# Minibinder substitutions against a DUF1499 domain-containing protein

Target, a DUF1499 domain-containing protein from Comamonadaceae: MPVTTRLQSARTASTLALLVAGFAAHAVPAAPPVASPATDATRAALACKVTSNCVNSFGTSGLGPLRFEGTPTQAMEALRATLAKFPQAKIVKTDALSMEVVFTTFLGFRDLVDFRVDAEAQRIDYRSRSLVGKYDFGKNRSRMAEFSTQFEARRKR

Starting design, an 83-residue minibinder: SEEEEIEYDLKLLEILEKIVKEVLKNRLAEKYDDVETDLGRAINLWETWEAKGKLTKEQIKKARKILKKLKKALKKVQRLMAQ

Predicted structure:
């Protein structure tokens, strides 16, 4: 009966094959694409002079660029669709790849948001800064956090 | 001009007082966070003007009456938010 025992030991290799097959059967979801960094031109255009009343998508901890797929026109439409959820926002300038938006706070403080679309990097960078006052008491950060949440909620997953 | 900026900011304080009064009267709790933030900004903005020493006595007197009410409203909003 020792031959039968050796055949059962050969089936241990089949158990290893099952472990390999089981491992191979666990598909790892595709990782989302990593956004390319902001260009030097974008960093210069959207720099914050001080952090007490200004945030941006590349230099402010906890904020990041808005990601999109498709054409620059589709990115601009996604911005407009998201802005429609913010009654305090008024678009004051639009170009093919950029948008300036004035947000008026509940009590009339005006903050300026600049958006820049980078079609090659598939990212939208932004800067939110106060037009009045030295300190924003966290308003520019909370605005862009909420805006980013609403922008991402419109994207199909 | 700087004088025009001062008068605009003083008008902003007056409008703010009216809006905050309505928010508190009607218990619009969904507005309390925004009101707290803007009250802080308004108080800080005006205290910055006072520190520059370019205000008239009339402007100082008018603003201090409003700021006293705004600071009281800020404490009330903060108390309501803590509940």
């Amino acid at each position: 009966m020792p031959v039968t025992t050796r055949l059962q030991s050969a089936r241990t290799a089949s158990t290893l094959a099952l472990l390999v097959a089981g491992f191979a059967a666990h598909a790892v979801p595709a990782a989302p694409p990593v956004a390319s960094p902001a260009t030097d031109a974008t960093r210069a255009a959207l720099a914050c002079k001080v952090t007490s009343n200004c945030v941006n998508s590349f230099g402010t901890s906890g904020l990041g660029p808005l990601r999109f797929e498709g054409t620059p026109t589709q990115a601009m439409e996604a911005l407009r669709a998201t802005l429609a959820k913010f009654p305090q926002a008024k678009i004051v300038k639009t170009d093919a790849l950029s948008m300036e938006v004035v947000f008026t706070t509940f009590l009339g403080f005006r903050d300026l948001v600049d958006f820049r679309v980078d079609a090659e990097a598939q990212r939208i960078d932004y800067r939110s800064r106060s037009l009045v006052g030295k300190y924003d008491f966290g308003k520019n950060r909370s605005r862009m956090a909420e805006f980013s949440t609403q922008f991402e909620a419109r994207r199909k997953r | 001009s700087e004088e025009e900026e001062i008068e605009y900011d003083l008008k902003l304080l007056e409008i703010l007082e009216k809006i905050v009064k309505e928010v508190l009267k009607n218990r619009l709790a969904e507005k309390y966070d925004d009101v707290e933030t803007d009250l802080g900004r308004a108080i800080n903005l005006w205290e910055t003007w006072e520190a520059k020493g370019k205000l008239t006595k009339e402007q100082i007197k008018k603003a201090r009456k409003i700021l006293k009410k705004l600071k009281k409203a800020l404490k009330k909003v903060q108390r309501l938010m803590a509940q």

The site spans two stretches of the target, T105 to D111 and S130 to K139, made mostly of strand and loop. Binder helix 1 lays L12, L16, I19 and V23 against a hydrophobic patch formed by target F106, L107 and F109. Helix 2 reaches both stretches through a mix of packing, hydrogen bonds and salt bridges.

All structures and binding outcomes here are computed, not measured. Each round makes one substitution in the template, the best binder design so far.

## Round 1: D38E

Scoring places D38E about level with the template in predicted binding, so the template is unchanged. On helix 2, D38 hydrogen-bonds to target T105 and to the backbone of F106 and L107. The longer glutamate keeps the T105 and L107 bonds, while binder V23 and K31 lose touch with F106. The retained carboxylate may be enough in this background.

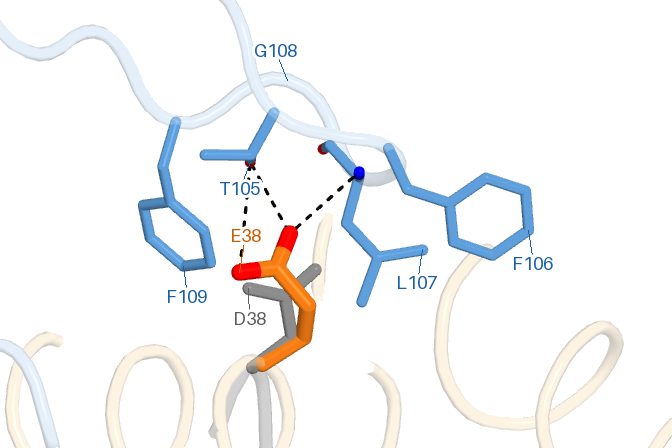
D38E near target T105 to F109, with the old binder laid onto the new pose, the old side chain gray, the new one orange and target residues blue. These views use one predicted model apiece and draw its polar contacts as dashes; the description keeps to bonds found in a majority of the models.

## Round 2: D38V

The D38V variant is predicted to bind worse than the template and is dropped. It cannot be placed reliably on the target, so its contacts are unknown. Valine's side chain cannot make aspartate's hydrogen bonds, which is the likely cost.

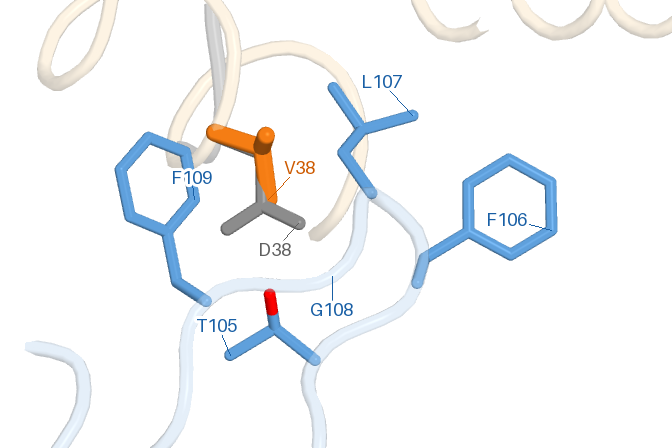
D38V laid onto the earlier design's pose, beside target T105 to F109.

## Round 3: D38Y

For D38Y against the template, the prediction is weaker binding, and D38 stays. The variant has no dependable modelled complex. Tyrosine offers a hydroxyl, but at the end of a bulky ring, probably a poor replacement for a compact carboxylate against the target backbone.

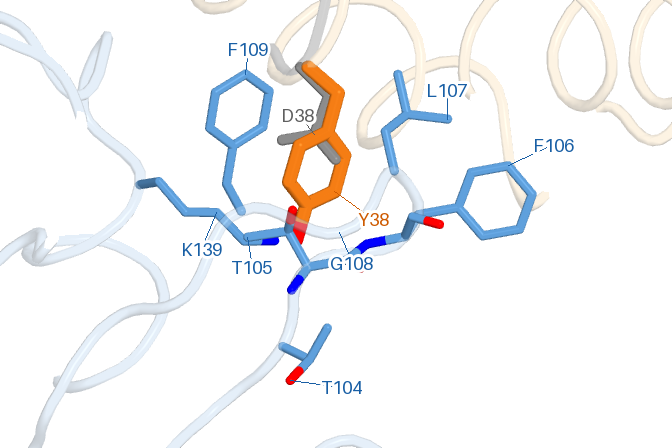
D38Y laid onto the earlier design's pose, with target T104 to F109 and K139.

## Round 4: G40K

Swapped into the template, G40K greatly boosts predicted binding and is carried forward. Glycine on helix 2 only grazes target F137, whereas lysine rests against it. The gain plausibly comes from the hydrocarbon part of the side chain covering the aromatic ring. Replacing a flexible glycine may also steady the helix.

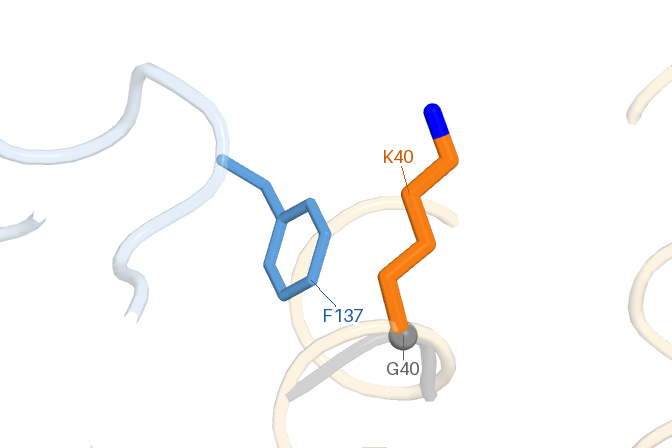
G40K beside target F137.

## Round 5: R41I

R41I is expected to bind far more loosely than the template and is not kept. From helix 2, R41 forms a salt bridge with target D111, hydrogen-bonds to S130 and lies against F109, D136 and F137. The variant's placement is uncertain, but a short, nonpolar isoleucine has no means of making either polar interaction.

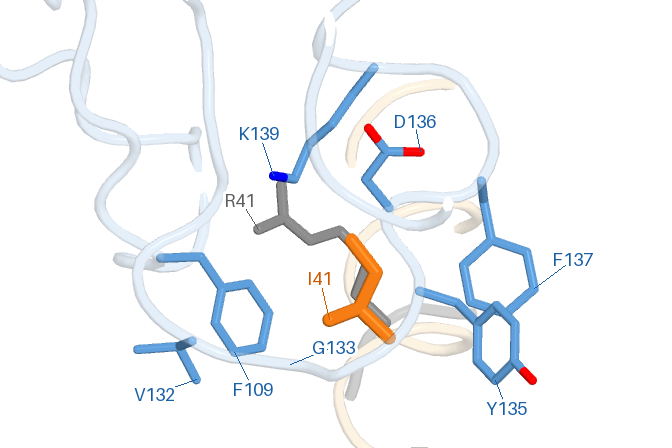
R41I among target residues including F109, D136, F137 and K139.

## Round 6: D9N

What D9N does is improve predicted binding, and it joins the template. On helix 1, D9 has no consistent target contact, while asparagine touches target V132. Binder W49 also gains contact with V132, and binder L12 with target G108. Removing the charge may let this part of the binder settle closer to a nonpolar surface.

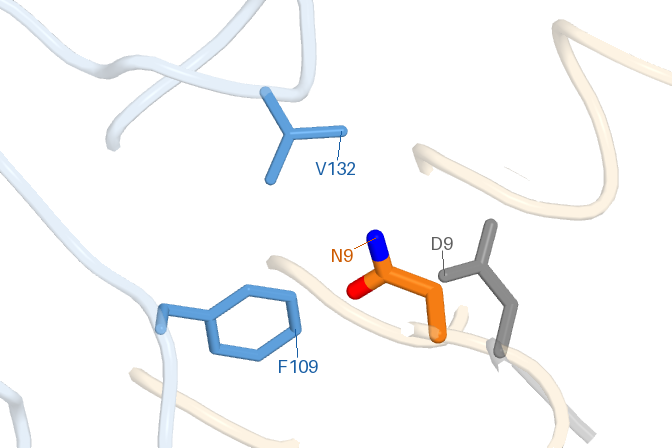
D9N with target F109 and V132.

## Round 7: R41L

Predicted binding puts R41L far below the template, so R41 stays. Leucine still meets target F109, D136 and F137 and adds K139, but the D111 salt bridge and S130 hydrogen bond are gone. Binder D34 also loses its salt bridge to K139. Hydrophobic contact alone apparently cannot replace arginine's polar interactions.

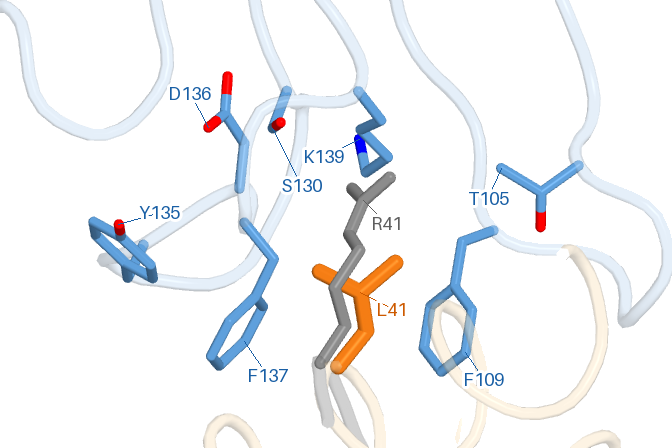
R41L with target residues including F109, S130, D136, F137 and K139.

## Round 8: D38E

Tried on the template that now carries G40K and D9N, D38E is predicted to bind worse and is set aside. Glutamate keeps the hydrogen bond to target T105 and the contacts with L107 and F109, but loses the backbone bonds to F106 and L107. Its extra methylene probably shifts the carboxylate out of register with the loop.

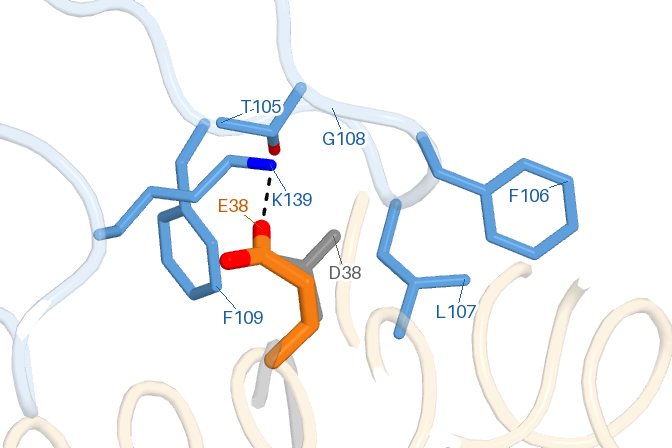
D38E beside target T105 to F109 and K139.

## Round 9: D38I

Against the template, D38I returns much weaker computed binding and is discarded. No reliable bound arrangement emerges. Like valine, isoleucine is branched and nonpolar, and the result suggests that this position needs hydrogen bonding despite its hydrophobic neighbours on the target.

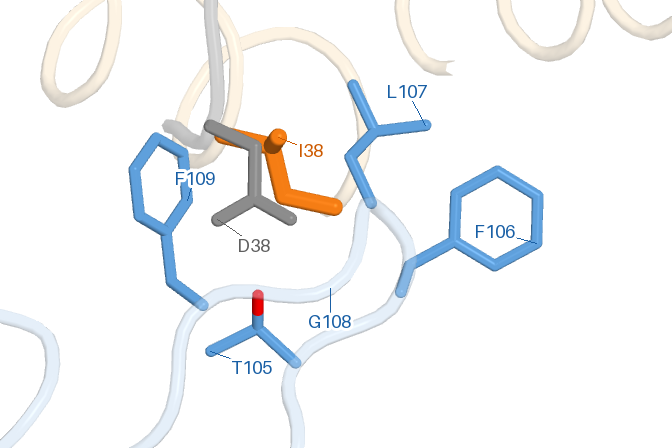
D38I laid onto the earlier design's pose, near target T105 to F109.

## Round 10: R41E

Introduced into the template, R41E severely impairs predicted binding, and arginine is retained. The modelled complex is too uncertain to read contacts from. Reversing the charge would replace the attraction to target D111 with likely repulsion, in a region that also holds target D136.

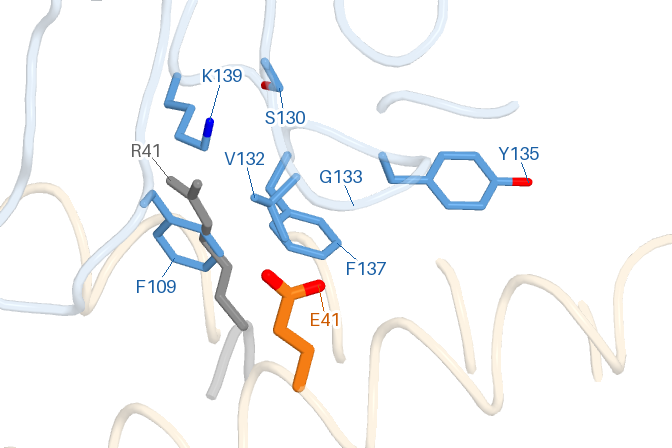
R41E with target residues including F109, S130, F137 and K139.

## Round 11: A29V

In predicted binding, A29V is probably indistinguishable from the template, which keeps alanine. Neither residue at this helix 2 position makes lasting contact with the target, so the added bulk presumably has little to act on.

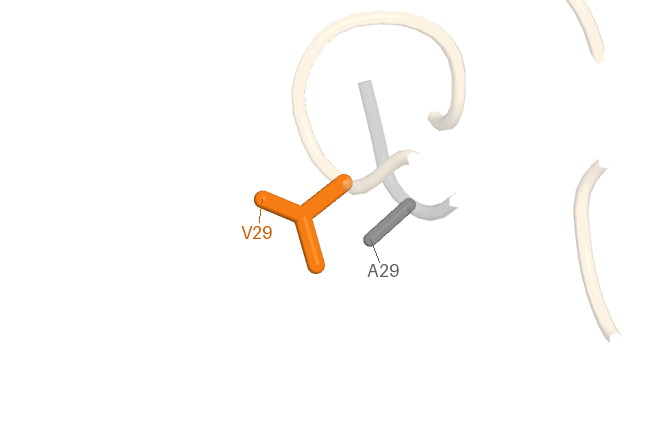
A29V, with no target residue close enough to be drawn.

## Round 12: T37E

The effect of T37E is a large drop in predicted binding, so T37 stays. In the template, this helix 2 threonine only brushes target D136, F137 and K139. Glutamate gains a salt bridge to K139, so the contacts do not explain the loss. One possibility is that another negative charge sits poorly near target D136 and binder D34 and D38.

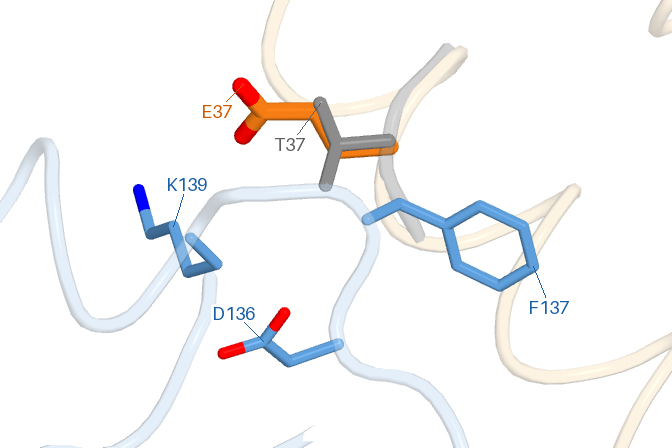
T37E with target D136, F137 and K139.

## Round 13: K52E

Scoring places K52E above the template in predicted binding, and the variant becomes the new template. On helix 2, K52 has no stable partner on the target, whereas glutamate forms a salt bridge with target K134. The reversal likely turns an unfavorable pairing of positive charges into an attraction.

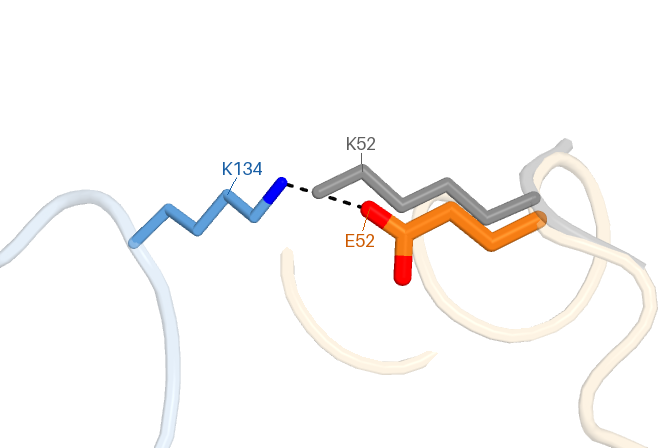
K52E beside target K134.

## Round 14: V20F

The V20F variant is modelled as a weaker binder than the template and is dropped. Valine on helix 1 sits against target L107, but phenylalanine holds no regular contact with the target. The ring may be too large for the space that valine fills.

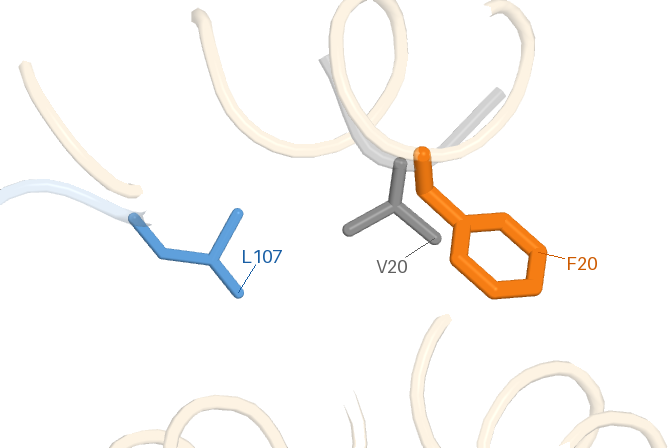
V20F near target L107.

## Round 15: K40L

For K40L against the template, computed binding is about the same, and lysine remains. Both side chains lie against target F137. This supports the inference that G40K helps through nonpolar contact or helix stability, with little owed to the positive charge.

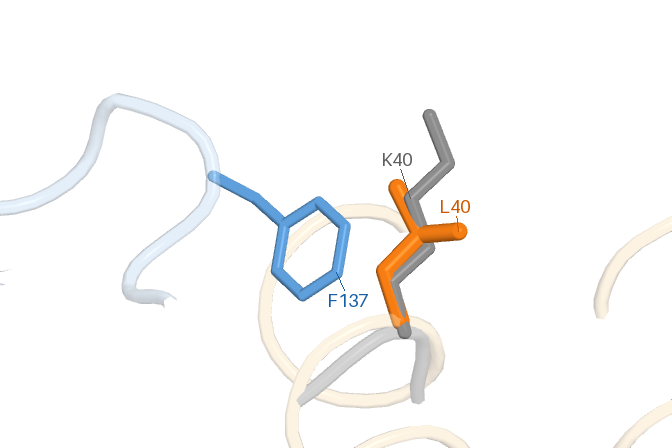
K40L beside target F137.

## Round 16: D38E

Swapped into the template that now includes K52E, D38E weakens predicted binding and is not kept. Glutamate hydrogen-bonds to target T105 and the L107 backbone but misses the F106 backbone, and binder V20 loses contact with L107. Aspartate's shorter reach seems to fit better. The same hydrogen bonds survive in round 1, however, so the contacts do not fully explain why glutamate is tolerated there.

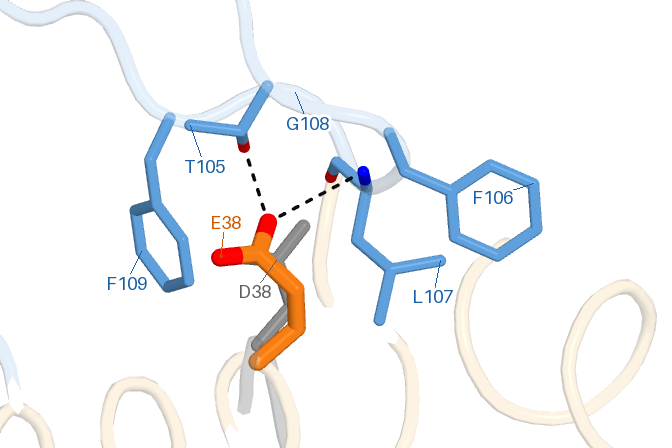
D38E with target T105 to F109.

## Round 17: K31R

K31R is expected to bind about as well as the template, which keeps K31. At this helix 2 position, lysine and arginine both lean on target F106. Either long, positively charged side chain appears able to supply that contact.

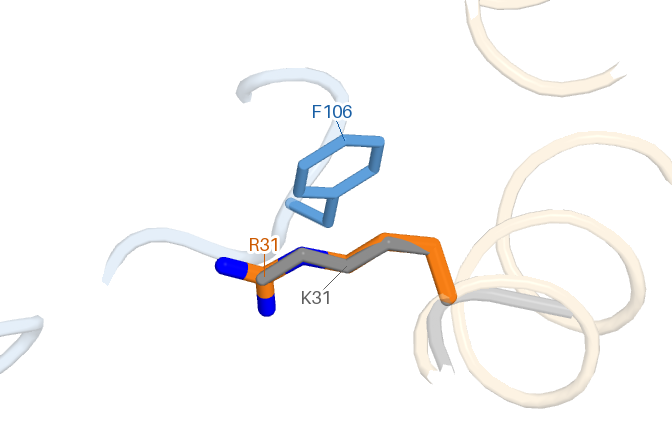
K31R near target F106, with the old binder laid onto the new pose.

## The best design

The best design overall carries D9N, G40K and K52E, and is predicted to bind far better than the start.

Final sequence: SEEEEIEYNLKLLEILEKIVKEVLKNRLAEKYDDVETDLKRAINLWETWEAEGKLTKEQIKKARKILKKLKKALKKVQRLMAQ

Its interface is modelled with confidence. Binder D38 and R41 keep their original polar partners, K40 rests on target F137, and E52 pairs with target K134. Binder E5, L45 and W49 all touch target V132. N9 no longer shows a steady contact of its own, so its benefit may be indirect.

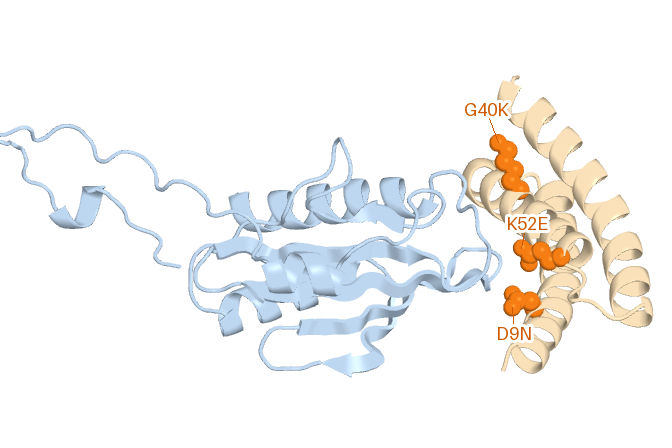
The final complex, with the target pale blue, the binder pale orange and the side chains that differ from the start shown as orange spheres.

## What this target wants from a binder

The predictions favor two polar anchors on binder helix 2. Position 38 suits aspartate, whose short carboxylate engages target T105 and the backbone of F106 and L107; even glutamate at best draws level. Position 41 suits arginine, which reaches target D111 and S130 while lying against F109 and F137.

Around these anchors, the favored design covers target F106, L107 and F109 with aliphatic side chains at binder positions 12, 16, 19, 20, 23 and 35. Position 40 does best with a side chain that reaches target F137, either lysine or leucine, and position 31 accepts lysine or arginine. Neutral asparagine is preferred to aspartate at position 9, and glutamate to lysine at 52, opposite target K134.

The predictions argue against nonpolar or aromatic replacements at binder position 38, nonpolar or acidic ones at 41, glycine at 40 and phenylalanine at 20. They also strongly disfavor glutamate at 37, even though it forms a salt bridge with the target.